# Editing a minibinder against a DUF3000 domain-containing protein

The target is a DUF3000 domain-containing protein.

Target sequence: MTEPPSGTPEFLAVSDELRELRFRDDFIVREIAAPSSLAPDAIAFAGDVRPEEDGESPYGTGRIVILHDASEPDAWGSAWRIVCFAQAPLEPEIGTDPLLADVAWSWLVDALAARGATFHAASGTATKTLSKGFGTLAAEGDGAQIELRASWSPEGNLTSHMDAWGELVCMLAGLPPGSENIAVFGGQRSTRG

Starting binder: MLTRAERRVITALRIFRYKVKKVGMDREEVEKELLSRIEKIAKRSGESLDRLLEVYRRYFDEF

In silico complex, binder last:
Amino acid sequence: MTEPPSGTPEFLAVSDELRELRFRDDFIVREIAAPSSLAPDAIAFAGDVRPEEDGESPYGTGRIVILHDASEPDAWGSAWRIVCFAQAPLEPEIGTDPLLADVAWSWLVDALAARGATFHAASGTATKTLSKGFGTLAAEGDGAQIELRASWSPEGNLTSHMDAWGELVCMLAGLPPGSENIAVFGGQRSTRG
Amino acid sequence: MLTRAERRVITALRIFRYKVKKVGMDREEVEKELLSRIEKIAKRSGESLDRLLEVYRRYFDEF
Repeated sequence: MTEPPSGTPEFLAVSDELRELRFRDDFIVREIAAPSSLAPDAIAFAGDVRPEEDGESPYGTGRIVILHDASEPDAWGSAWRIVCFAQAPLEPEIGTDPLLADVAWSWLVDALAARGATFHAASGTATKTLSKGFGTLAAEGDGAQIELRASWSPEGNLTSHMDAWGELVCMLAGLPPGSENIAVFGGQRSTRG
Repeated sequence: MLTRAERRVITALRIFRYKVKKVGMDREEVEKELLSRIEKIAKRSGESLDRLLEVYRRYFDEF
């Protein structure tokens, strides 16, 4: 059941701010349908690093959902909750690194800390996937992937949290720091894909 | 524009920094691990090892 596009005034104001947030040119963010059963109010976004024409990214993808529930669910300890997903393919040997899951979590926490985005009640999982090809896929079938699924109760301004999510996806995808500085590979260029 | 192999070198470098700065592992040993990973990335991708080492050298001091 699709409910009318309304919510509390506070949620609507936050939603407008999130829609205006800008990201680096090679990370394409769009609003997507929010899950209908998690909270009275929700807004969701998908992000893709350099997506192809079909909208899929071979480099890295993410989703973020911002939830609001004025009843302040006990599990959240707040009226707000963020649920995020980020994933990227990796070099197979890196996928076997025993610290990889801790690294992924640390990158999320560091991205939040760098923006002063405080939070409480954080939880999540990091999932490593290894695949091996056989036969005609032997040389090209091997792969690894990291996924991070996290949720936390944000404090203060929520745009800094969404910005941190974008940095996390870009870091997992192996992108260098996002700046206008010339990179060693002939410069970083803005694109409007 | 970075290739897949070049991005994977950057990821390997970021993991190296975590191990040294956050975990406090021995820098010399973790650096040897990093260089071994770069060699394997070059072998699997077929890209020039010299080019991937250039990515490593460029970003090693910037992260």

All structures and outcomes here are computed predictions, and none has been confirmed by experiment.

## 1. I10H and Y59K

Set against the starting binder, the I10H/Y59K variant is predicted to be a far weaker binder. In helix 1, H10 still rests on the target's G174 and P176. In helix 3, the binder's Y59 lies against target residues P176, P177 and V184, whereas lysine only grazes P177. Aromatic rings stack well on prolines, so losing the ring is a plausible cause, though the edits aren't separated.

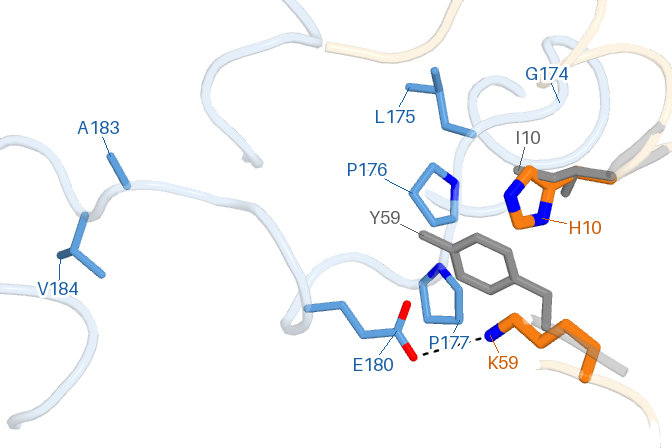
I10H and Y59K near target G174, P176, P177 and V184, with old side chains gray, new ones orange and target residues blue. Here and below, any dashes link polar atoms that lie close in one sampled model; the text goes by what most predictions agree on, which may be fewer bonds.

## 2. L2F and E6L

On this prediction, L2F with E6L would make binding weaker. In the N-terminal loop, F2 meets the target's P176 as leucine does, while position 6 in helix 1 has no lasting target contact either way. Elsewhere, the binder's M1 leaves target R50, and its R8 loses both target L90 and the salt bridge to E91, so the cost may be indirect.

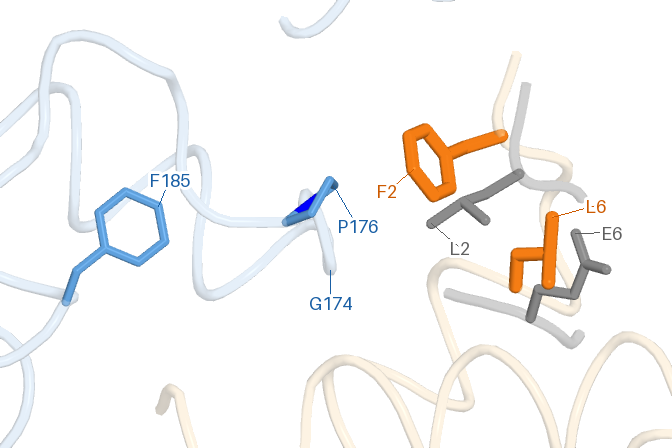
L2F and E6L, shown with target G174, P176 and F185.

## 3. I10Q and Y59I

With I10Q and Y59I, binding drops sharply, per the model. Q10 keeps the target's G174 but loses P176. I59 has no stable hold on the target, and the binder's F63 also comes off target P177. Hydrophobicity alone may not be enough at position 59, although the polar glutamine could share the blame.

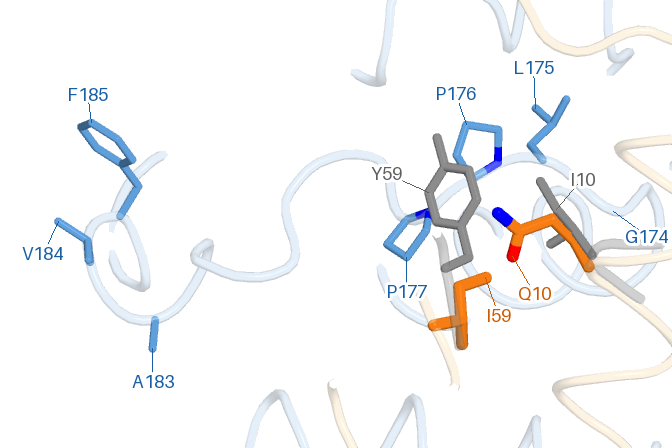
I10Q and Y59I beside target G174, P176, P177 and V184.

## 4. Y18E

If Y18E were made, binding would be expected to suffer badly. The binder's Y18, in helix 1, lies across D102, V103 and S106 on a target helix. Glutamate reaches the target's V103 and W107 and hydrogen bonds to S106, but puts a negative charge near D110. Trading a broad ring for a carboxylate on an acidic surface probably outweighs the new bond.

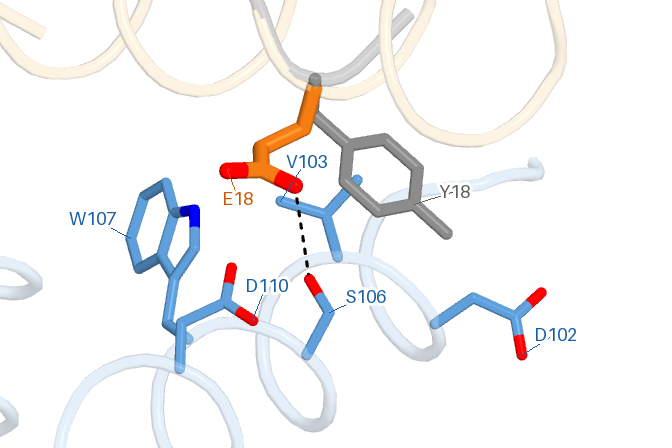
Y18E facing target D102, V103, S106, W107 and D110.

## 5. R7K and R14I

Here R7K with R14I, both in helix 1, greatly lowers predicted binding. Each arginine hydrogen bonds to the target's backbone, R7 at A173 and R14 at L175. The replacements keep the packing (K7 on target Y59 and G174, I14 on target W107 and M171) but lose those bonds. Either loss could matter.

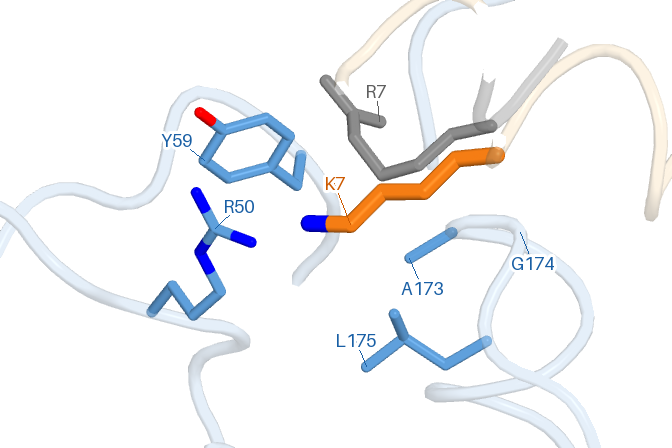
R7K among target R50, Y59, A173, G174 and L175.

## 6. L2F

The L2F variant is a weaker binder in the model than the running best, still the starting sequence. So L2F carries a cost even without E6L. Contact with target P176 remains, but the binder's R8 comes away from target L90, and its R44 from target P92. Perhaps the larger ring shifts how the binder sits.

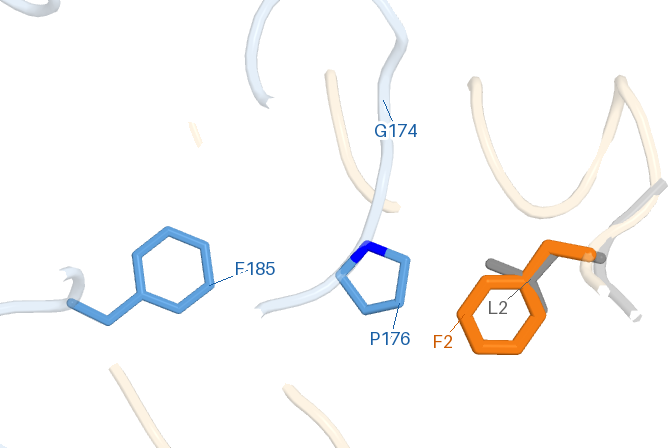
L2F next to target G174, P176 and F185.

## 7. R14L

By this prediction, R14L would make binding much weaker. Like isoleucine in design 5, leucine still covers the target's W107 and M171, but its side chain can't donate a hydrogen bond to the L175 backbone. In both designs, the binder's I15 also loses target W107. Arginine seems to suit this spot because it combines a long nonpolar stem with a hydrogen-bonding tip.

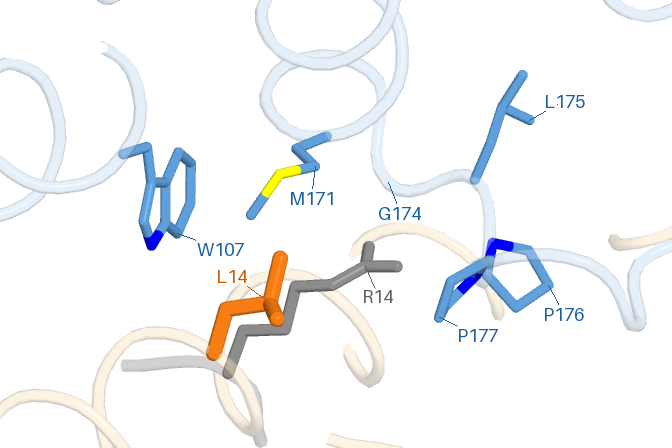
R14L with target W107, M171 and L175.

## 8. I41V

Trying I41V, the model shows a drop in binding. The binder's I41, in helix 2, leans on the target's E91, and so does valine. The shorter side chain may fill the space less well, but the contacts don't explain the result.

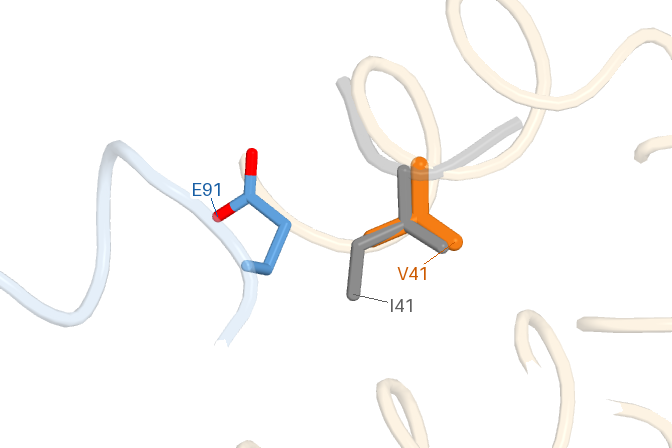
I41V beside target E91.

## 9. V23F and Y59R

If V23F and Y59R were made, the prediction is that binding would be compromised. In helix 1, V23 only brushes the target's L99, while F23 spreads over L99, D102 and V103. R59, however, gives up tyrosine's seat on the target prolines and just skims P176. The binder also loses K22's hydrogen bond to target S106 and R37's salt bridge to target D97. The losses apparently outweigh the added packing, and V23F alone remains untested.

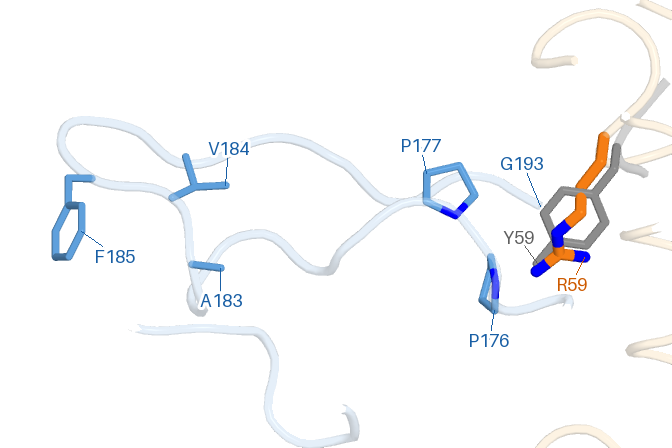
Y59R near target P176, P177 and V184.

## 10. V55L

Here V55L lowers computed binding. Neither side chain at this helix 3 position makes a persistent target contact, so the interface offers no clear explanation. Leucine might disturb the packing of the binder's own helices, but that is a guess.

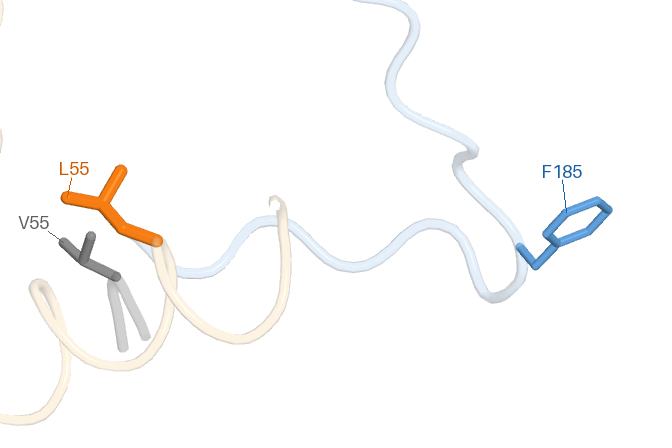
V55L, shown with target F185.

## 11. R8K

The R8K variant, set against the running best, is predicted to bind more weakly. In helix 1, lysine preserves the salt bridge to the target's E91 but no longer lies against L90, and the binder's M1 loses target R50. Charge seems to be only part of the job, with arginine's longer, flat-ended side chain supplying packing too.

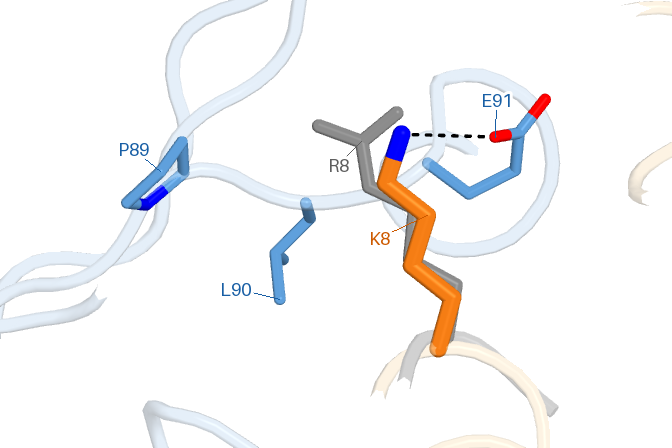
R8K alongside target P89, L90 and E91.

## 12. I41R

On this prediction, I41R would weaken binding. Arginine replaces packing on the target's E91 with a salt bridge, while the binder's R8 loses its own bridge to E91 and its contact with target L90. Binder residues R8 and R44 already pair with that glutamate in the running best, so another arginine probably competes with them.

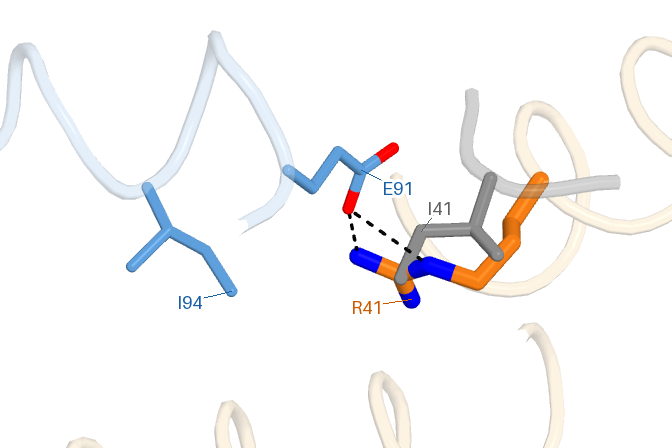
I41R near target E91 and I94.

## 13. T11V

With T11V, binding rises, per the model. The binder's T11, in helix 1, lightly touches a mostly nonpolar patch of target L90, W107, M171, L172 and G174. Valine makes similarly light contacts and adds A173. It has nearly the same shape, with a methyl replacing the hydroxyl, which likely suits these surroundings. The binder's R14 also gains a hydrogen bond to the target's M171 backbone. T11V is carried forward into the running best.

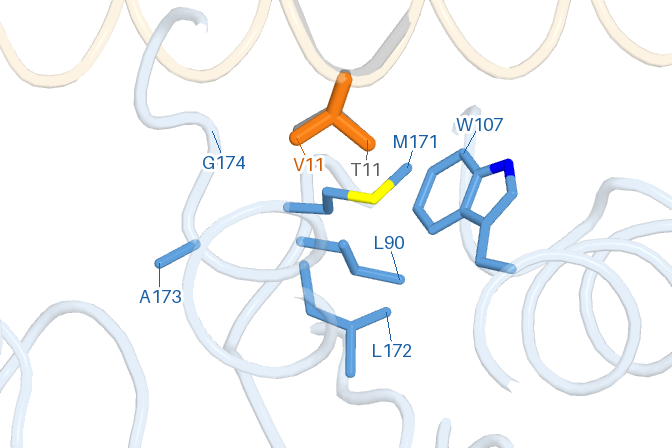
T11V surrounded by target L90, W107, M171, L172, A173 and G174.

## 14. R7V and F63V

If R7V and F63V were added, binding would be expected to improve. V7 keeps arginine's contacts with the target's Y59 and G174, and the C-terminal V63 stays on target P177. The binder's L2 gains a backbone hydrogen bond to target R50 and its R4 settles on target P58, though its I10 leaves target P176.

In the starting binder, R7 sits near the target's positive R50, so a small neutral residue may let this end fit more closely. Neither edit is tested alone, and both join T11V in the running best.

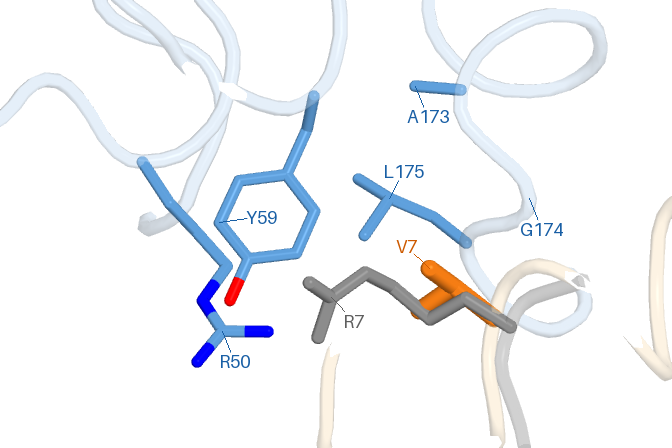
R7V with target R50, Y59 and G174.

## 15. R51Y and Y59W

Here R51Y with Y59W lowers modelled binding. Position 51, in helix 3, makes no sustained target contact before or after, and W59 covers the target's P176 and P177 as tyrosine does. The contacts give no evident reason for the drop.

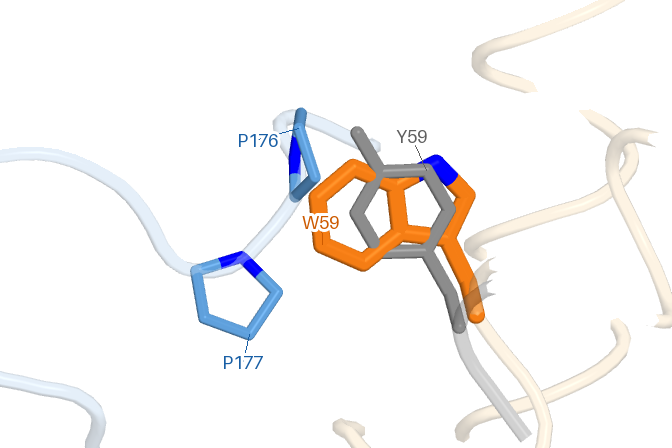
Y59W, in the design with R51Y, against target P176 and P177.

## 16. Y59W

The Y59W variant is predicted to bind about as well as the running best, which stays unchanged. Tryptophan keeps the contacts with target P176 and P177, consistent with either aromatic ring serving here. This points to R51Y, alone or in combination, as the liability in design 15.

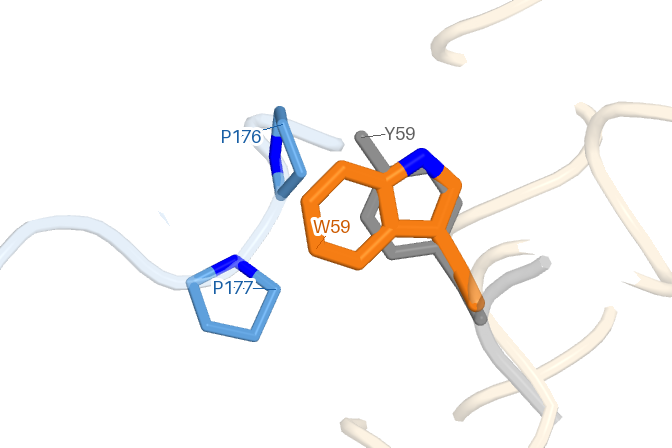
Y59W alone, against target P176 and P177.

## What this target wants from a binder

The best design overall carries R7V, T11V and F63V. It is predicted to bind far better than the start, and its interface is modelled with confidence.

Final binder: MLTRAEVRVIVALRIFRYKVKKVGMDREEVEKELLSRIEKIAKRSGESLDRLLEVYRRYFDEV

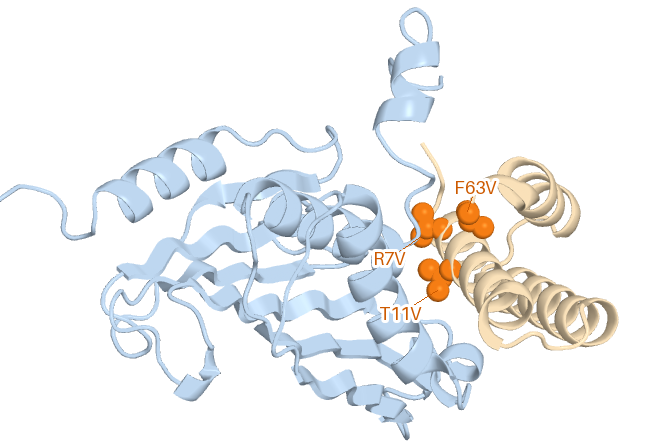
The final complex, with the target pale blue, the binder pale orange and side chains that differ from the start as orange spheres.

Helix 1 carries much of the interface. The predictions favor arginine at binder position 14, lying on the target's W107 and M171 while bonding to its backbone, and arginine at 8, against target L90 and E91. They favor tyrosine at binder position 18, over target V103, and a small nonpolar residue at 11. Valines at 7 and 63 are favored as a pair.

In helix 2, the preference is for isoleucine at 41, with the binder's R37 and R44 pairing with the target's acidic D97, E91 and E93. In helix 3, it is for tyrosine or tryptophan at 59, over target P176 and P177. Every design without that ring fares worse, although each includes a second edit.

The predictions argue against glutamate near the target's D110, purely aliphatic residues at binder position 14, and another arginine crowding target E91. They also disfavor L2F, I41V and V55L, so keeping the same contacts, or staying off the interface, doesn't make an edit harmless.